# Editing an antibody Fv against a head-tail adaptor protein

The target was a head-tail adaptor protein from Alphaproteobacteria, possibly a single domain of it.

Target sequence: MIGALRHKIELLTPERTEDEAGGASIAYMPGPELWADVERLSSTRDFAGDRENRLKRIAATIRFRADIALGTRLVFAGETYETVSIESGDGREKRLTLICEEILS

Starting Fv: VH: QVQLLQGGAGLLKPSETLSLTCAVYGGSVSDYDWSWIRQPPGKGLEWIGEITYDGSTNYNPSLESRISISVDTSKNQVFLRVRFVTAADTAVYFCSGMSVENPSSDDYDIWGQGTMVTVSS VL: DIVMTQSPLSLPVTPGEPASISCRSSQSLLDEFGIGELVWYLQKPGQAPHLLIYLTSDRASGVPGRFSGSGSGTDFTLKISRVEVEDVGVYYCMQVRQRPFTFGQGTKLEIK

Computed backbone of the complex, before any changes:
């Protein structure tokens, strides 16, 4: 635990799962564990109808990898998050910052 | 398997510059955050500094401006310099790498064999 | 600097018996998410240290299940459920919450 990335996250691997009705759903299975630098961000309010919700948001900075995309899910500290934007910083192929929002069940 | 091989001079006079190398085999120096850790004979461990994968350095204030840590990606090596050594710098010096990506890897935590450095009068 | 204090400093143990090593920090090692940034190393005689436990309780690859870490805030414990002869050496806790990173004094585990 020596270095800039001090938090452990787990990426989730999407897996297409057929249901009995012949449709498909996406299940998220455990994937690789990664080091990240996780930062808490301001909550995002959700104004669906008259309801006001607060979603937890984090910034997870990881070493650059090509398999990260919008919608990538991860687990951090027991909570599941979904990537809503990706910031590459100034240097190519060094790091990525995933802006993530909590997924409520 | 990633392995580290340390090199550099082990016997110095006071005021000289300690220069140590840590060569990386079986992996890339860019995949790790690097630390130097020293251990005076018969004593405990002291973290003396780091260079992280993004090139940032952090040094133990106990060595202040005397220390320099760098990486040469073309040689796949990590370097330590400590200027103006004294008898208090006598220790075994270890380089250590911590994988920046995969905490579950067998190569997650890697250490060199250590270099004994003696500063005599 | 965060001061790390280990106890005991010497720990003679009969093989097959449990062992427990305490590590106390002068400041909380919890990050803003409640995760303790504390690691444990073992330095076997004549060797470099190697990682046993990180993030207070996660075992490094290849570390036997008889090793477990726990703790919260400023109090941390490494437990060995059944000591084996190959477990001899010096155990160090190290905080990685705040630079400079600092080690405990070490606990020398010996076979009686």
């Amino acid at each position: 635990m020596i270095g800039a990335l001090r938090h452990k996250i787990e990426l989730l691997t999407p897996e297409r799962t057929e249901d009995e009705a012949g449709g498909a759903s996406i299940a998220y299975m455990p994937g690789p564990e990664l080091w990240a630098d996780v930062e808490r961000l301001s909550s995002t309010r959700d104004f669906a109808g008259d309801r006001e919700n607060r979603l937890k948001r984090i910034a997870a900075t990881i070493r650059f990898r090509a398999d990260i995309a919008l919608g990538t899910r991860l687990v951090f500290a027991g909570e599941t998050y979904e990537t809503v934007s990706i910031e590459s910083g100034d240097g190519r192929e060094k790091r990525l910052t995933l802006i993530c929002e909590e997924i409520l069940s | 398997q990633v392995q580290l091989l340390q090199g550099g001079a082990g016997l110095l006079k006071p005021s000289e510059t300690l220069s140590l190398t840590c060569a990386v085999y079986g992996g890339s120096v860019s995949d790790y955050d690097w630390s130097w850790i020293r251990q005076p004979p018969g004593k405990g461990l002291e973290w003396i500094g780091e260079i992280t994968y993004d090139g940032s350095t952090n040094y133990n204030p106990s060595l202040e401006s005397r220390i320099s840590i760098s990486v040469d990606t073309s040689k796949n090596q990590v370097f330590l310099r400590v200027r103006f050594v004294t008898a208090a710098d006598t220790a075994v010096y270890f380089c250590s790498g911590m994988s920046v990506e995969n905490p579950s890897s067998d190569d997650y935590d890697i250490w060199g064999q250590g270099t004994m450095v003696t500063v005599s009068s | 600097d965060i001061v790390m204090t280990q106890s005991p400093l010497s720990l003679p143990v009969t093989p097959g018996e449990p062992a427990s090593i305490s590590c106390r920090s002068s400041q909380s090692l919890l990050d803003e998410f409640g995760i303790g940034e504390l690691v444990w190393y073992l330095q076997k005689p004549g060797q470099a240290p190697h990682l046993l436990i990180y993030l207070t309780s996660d075992r490094a690859s290849g570390v036997p299940g008889r090793f477990s870490g726990s703790g919260s805030g400023t109090d941390f414990t490494l437990k060995i459920s059944r000591v084996e002869v190959e477990d001899v050496g010096v155990y160090y806790c190290m905080q990685v919450r705040q630079r400079p990173f600092t080690f405990g004094q070490g606990t020398k585990l010996e076979i009686k």

The site comprised the N-terminal segment from M1 to K8, strand residues including E33 to W35, V38 to R40, R63, F76 and R95, and nearby loops. Target residues carry no prefix, whereas H: and L: mark the antibody's heavy and light chains, each numbered sequentially. All structures and effects came from computational prediction, and none was confirmed by experiment. Each design was built on the best so far, called the working design, and compared with it.

## H:D31V

H:D31V left predicted affinity about the same. The CDR-H1 aspartate had formed a salt bridge with R63, whereas valine only rested against it. H:S30 gained a hydrogen bond to R63, which may have compensated. The edit was not kept.

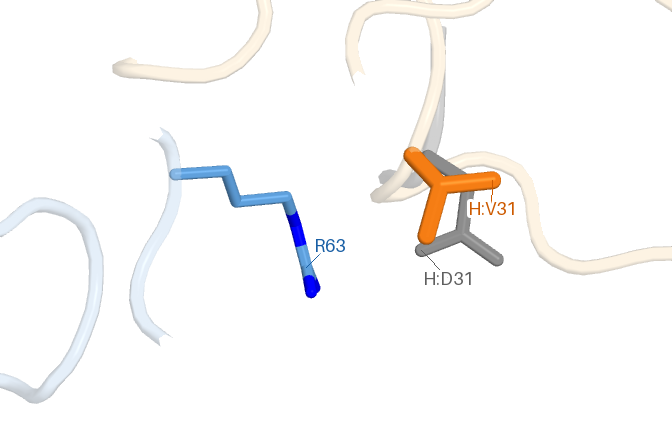
H:D31V beside R63, with the old side chain in gray, the new one in orange and target residues in blue. Each close-up shows one of several predicted models, with close polar atoms joined by dashes; the description keeps to bonds found in a majority of the models.

## L:F33L and L:R99F

With L:F33L and L:R99F, predicted binding was weaker. L:F33 in CDR-L1 had lain against V38, E39, R40 and F76, and L:R99 in CDR-L3 had hydrogen-bonded to the G3 backbone. The new complex could not be modelled confidently, so the cause remained uncertain, and the pair was dropped.

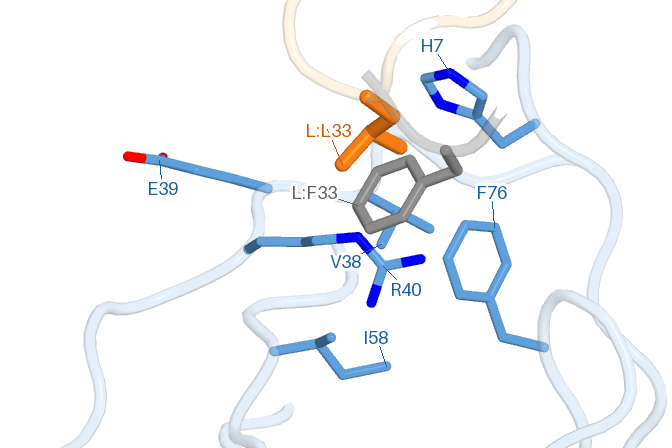
L:F33L with V38, E39, R40 and F76.

## H:V100P and L:Y54R

Combining H:V100P with L:Y54R made no appreciable difference to the score. In CDR-H3, valine had leaned on R63, while proline only grazed L5, W35 and R63. The framework arginine retained the tyrosine's contact with W35 but not with K8. New CDR-L1 contacts with E39, R40 and I58 may have offset these losses. Neither edit was retained.

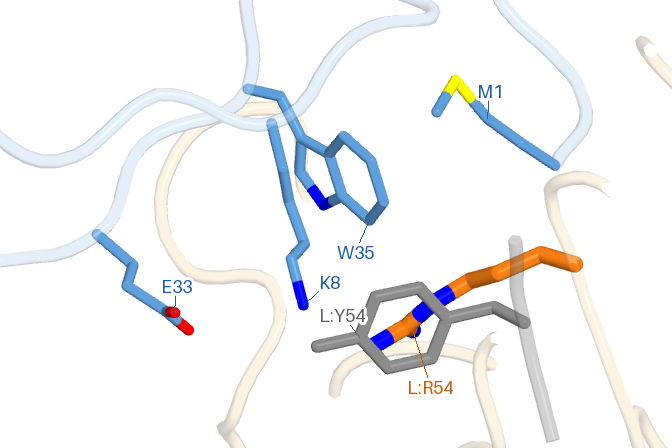
L:Y54R near K8 and W35.

## H:Y53V

Predicted affinity hardly moved with H:Y53V. The CDR-H2 tyrosine had touched L5, R63 and R95, but valine made no stable contact, and H:D33 lost its hold on G3 and A4. The contacts did not explain why this was tolerated. Tyrosine stayed.

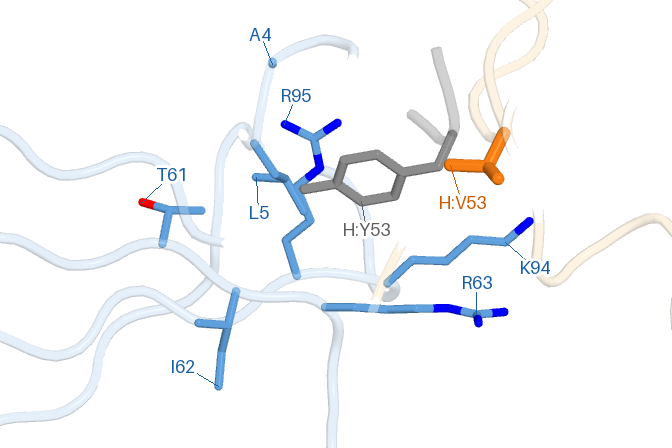
H:Y53V among L5, R63 and R95.

## H:Y53F and H:S104R

The design carrying H:Y53F and H:S104R was predicted to bind about as tightly as the working design. Phenylalanine preserved the ring's contacts and added K94. In CDR-H3, arginine replaced a hydrogen bond to E33 with a salt bridge but sat near the positive K8, so attraction and repulsion may have cancelled. Both edits were set aside.

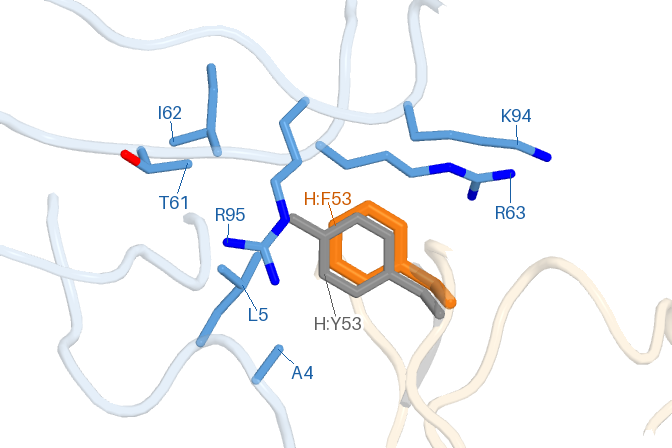
H:Y53F with L5, R63, K94 and R95.

## H:D31S and H:Y53F

Pairing H:D31S with H:Y53F also left predicted binding essentially unchanged. Serine gave up the salt bridge and scarcely reached R63, while phenylalanine still met L5, R63 and R95. As with valine, the charge at H:31 appeared dispensable. The starting Fv remained the working design.

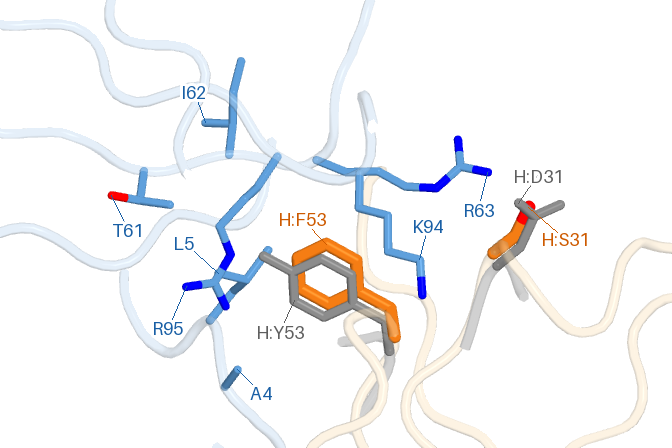
H:D31S and H:Y53F near L5, R63 and R95.

## L:I35M

L:I35M was expected to enhance affinity. Isoleucine in CDR-L1 had contacted F76, and the longer, flexible methionine reached A77 as well. The heavy chain also adjusted: H:T52 and H:Y53 met I2, and H:Y53 hydrogen-bonded to the I62 backbone, while H:D33 released G3 and A4. The gain could have come from the local nonpolar fit or from this resettling. The edit entered the working design.

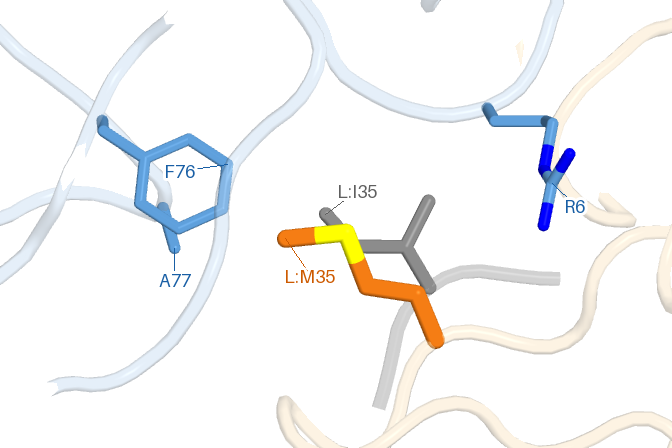
L:I35M beside F76 and A77.

## H:V100N and H:E101D

Predicted affinity decreased with H:V100N and H:E101D. Asparagine touched L5 as well as R63. Glutamate had by now been contacting L34 and forming salt bridges with both R63 and R65, whereas the shorter aspartate kept only the R65 bridge and made a backbone hydrogen bond with W35. Lost reach was a plausible cause, but both residues changed and the binding pose shifted. The pair was discarded.

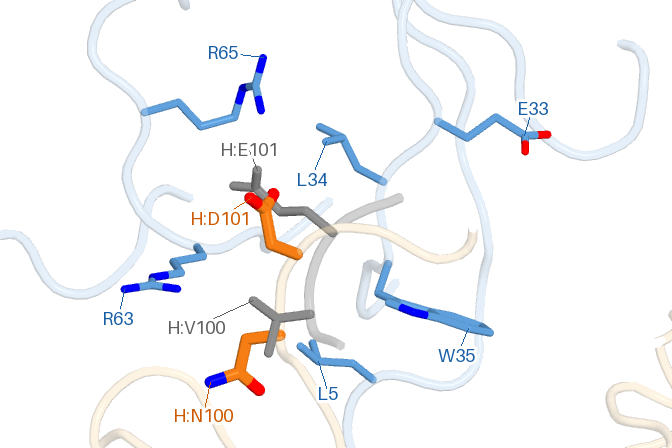
H:V100N and H:E101D with L5, L34, W35, R63 and R65.

## H:Y53P

H:Y53P was inferior by the score. Tyrosine had been touching I2, R63 and R95 and hydrogen-bonding to the backbone of I62 and R63. Proline kept none of this, and CDR-L1 lost contacts with R40 and F76. Since valine had been tolerated earlier, the penalty may have reflected proline's constraint on the loop, or a larger role for tyrosine after L:I35M. The edit was rejected.

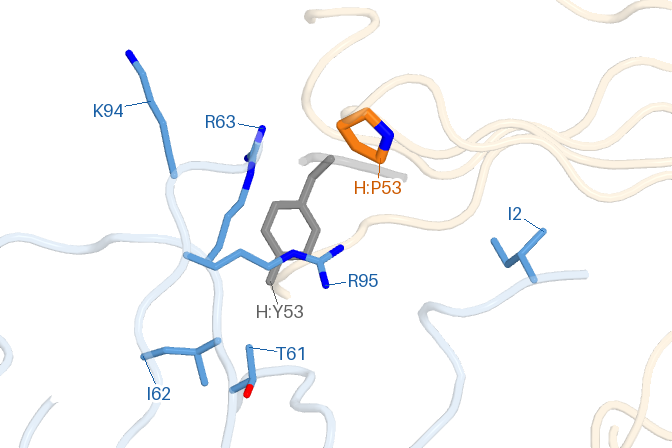
H:Y53P near I2, I62, R63 and R95.

## H:M98F and H:S99D

With H:M98F and H:S99D in CDR-H3, the Fv was predicted to bind more tightly. Methionine had lain against A4, L5 and W35, and phenylalanine instead met M1, I2 and W35. Aspartate lost serine's backbone hydrogen bond to W35 and only brushed that residue. Meanwhile M1 settled against H:S35, H:I37 and H:W47. Better burial of the target's hydrophobic N-terminus was a likely explanation, though neither edit was made alone. Both were carried forward.

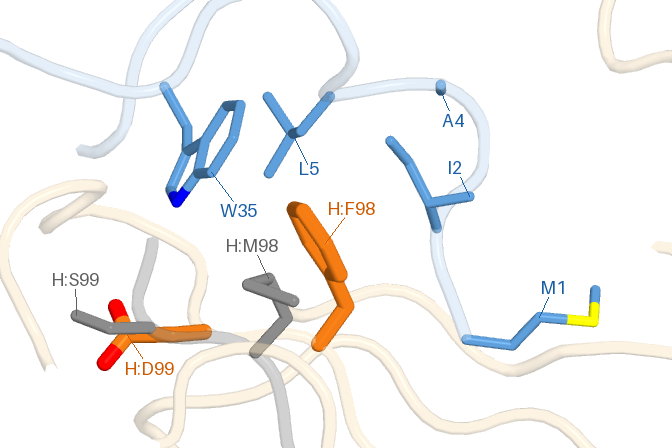
H:M98F and H:S99D with M1, I2, A4, L5 and W35.

## H:D31N and H:F98D

H:D31N together with H:F98D was expected to reduce affinity. Asparagine turned the R63 salt bridge into a hydrogen bond. Aspartate at H:98 still touched M1 and I2 and hydrogen-bonded to the G3 backbone, but lost W35. Given the earlier tolerance at H:31, a charge among nonpolar groups seemed the likelier problem. Neither edit was kept.

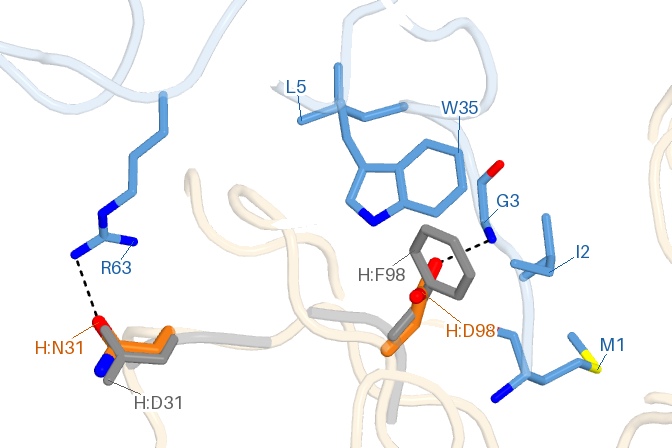
H:D31N and H:F98D with M1, I2, G3, W35 and R63.

## H:F98D

Predicted binding was also weaker with H:F98D alone, so this edit was sufficient for a loss. Aspartate retained M1 and formed a salt bridge with R6, but gave up I2 and W35. The new ion pair apparently could not replace the ring's hydrophobic contacts. Phenylalanine stayed.

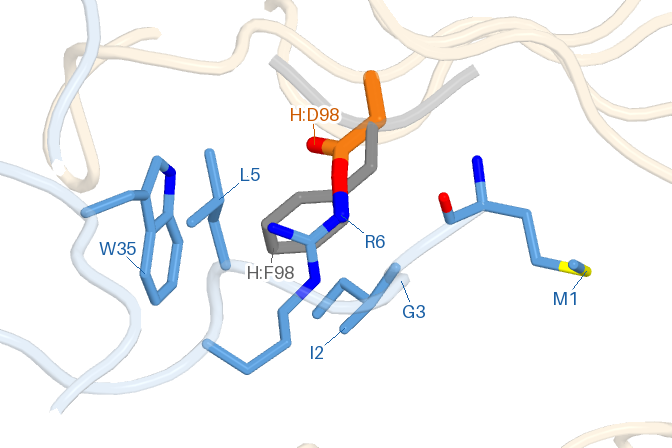
H:F98D among M1, I2, R6 and W35.

## H:D99M and H:V100M

Predicted affinity decreased sharply with H:D99M and H:V100M. Methionine at H:99, like aspartate, made only marginal contact with W35. At H:100, methionine kept R63 but lost L5. H:Y53 also left L5, and H:E101 lost its backbone hydrogen bond with W35. Two long side chains may have disturbed CDR-H3, although these modest contact changes did not fully explain so large a drop. The pair was dropped.

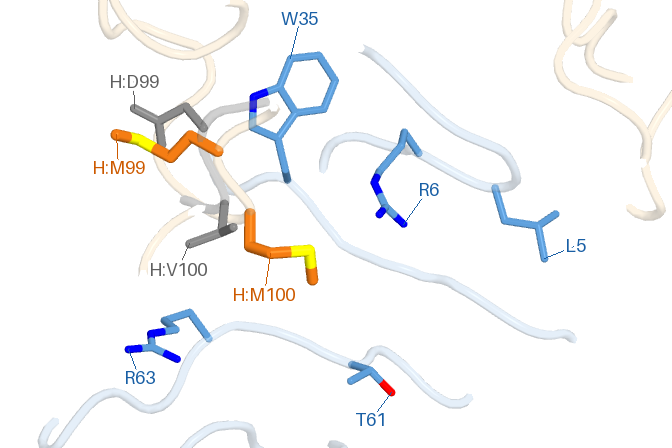
H:D99M and H:V100M near L5, W35 and R63.

## H:D54Y and L:F101Y

The combination of H:D54Y and L:F101Y was superior by the score. The CDR-H2 aspartate had formed a salt bridge with R95, whereas tyrosine lay along K94 and R95 and hydrogen-bonded to R95. Aromatic rings suit the long aliphatic stems and charged tips of such residues. In CDR-L3, L:Y101 touched G3 just as phenylalanine had. The contacts pointed toward H:Y54 without isolating its effect, and both edits joined the working design.

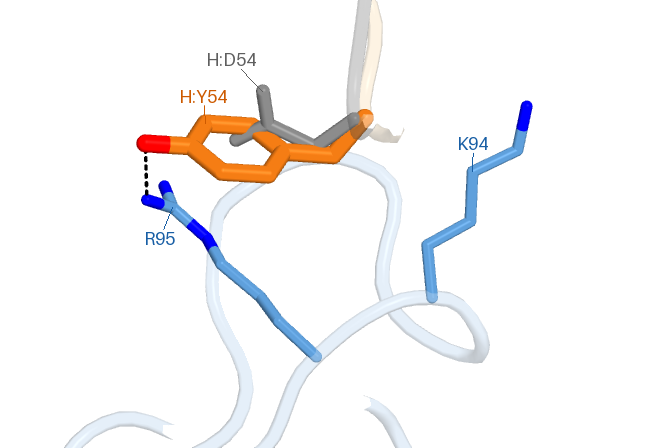
H:D54Y beside K94 and R95.

## H:Y54S and H:D109N

With H:Y54S and H:D109N, the Fv was predicted to bind more weakly. Serine lost K94 and R95, and asparagine in CDR-H3 lost aspartate's hydrogen bond to the M1 backbone. The pose shifted, taking M1 away from H:S35, H:I37 and H:W47. Either edit could have been responsible, and both were discarded.

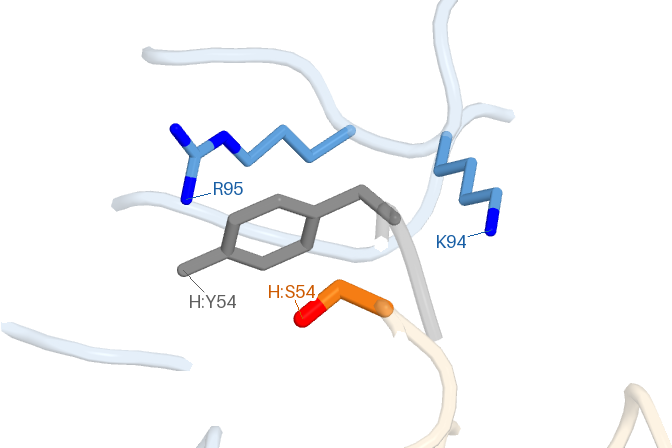
H:Y54S near K94 and R95.

## L:E32P

L:E32P had little effect on predicted affinity. Proline in CDR-L1 still rested against R40 but lacked glutamate's backbone hydrogen bond to it, suggesting that this bond contributed little. The edit was not adopted.

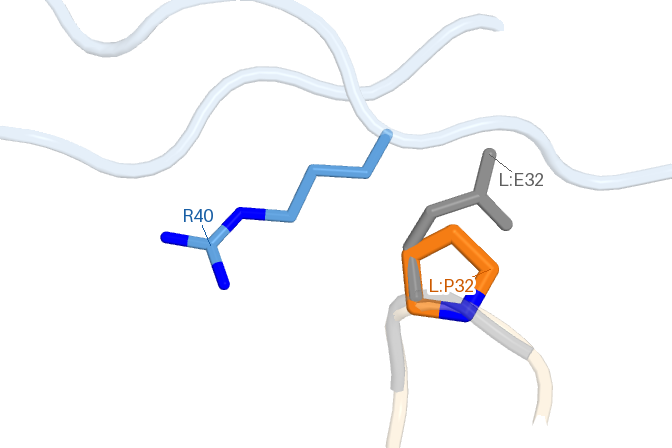
L:E32P beside R40.

## The final design

The best design carried L:I35M, H:M98F, H:S99D, H:D54Y and L:F101Y. Its predicted binding was far stronger than that of the starting Fv, and its interface was modelled with confidence.

Final Fv: VH: QVQLLQGGAGLLKPSETLSLTCAVYGGSVSDYDWSWIRQPPGKGLEWIGEITYYGSTNYNPSLESRISISVDTSKNQVFLRVRFVTAADTAVYFCSGFDVENPSSDDYDIWGQGTMVTVSS VL: DIVMTQSPLSLPVTPGEPASISCRSSQSLLDEFGMGELVWYLQKPGQAPHLLIYLTSDRASGVPGRFSGSGSGTDFTLKISRVEVEDVGVYYCMQVRQRPYTFGQGTKLEIK

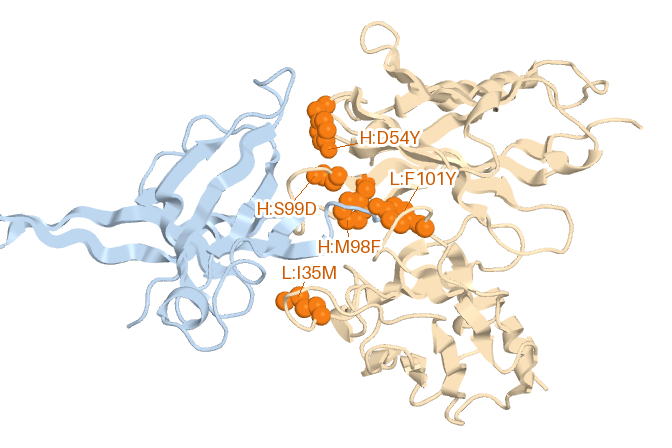
The final complex, with the target in pale blue, the binder in pale orange and side chains that differ from the start as orange spheres.

## What the predictions favored

The predictions favored enclosing the target's M1 and I2 between the two variable domains. An aromatic H:F98 joined these residues to L5 and W35, while H:I37, H:W47 and H:W111 surrounded M1 and H:D109 hydrogen-bonded to its backbone.

At the basic patch, the favored arrangement placed tyrosines at H:53 and H:54 against K94 and R95, with a glutamate at H:101 long enough to reach both R63 and R65. On the light chain, it placed methionine at L:35 against F76, alongside the aromatic L:F33. Support for H:Y54, H:E101, H:D109 and L:F33 came only from paired edits and modelled contacts.

The changes to avoid were aspartate at H:98, proline at H:53 and, above all, methionines at both H:99 and H:100. H:31 and L:32 tolerated substitution, and adding a salt bridge did not by itself ensure stronger predicted binding.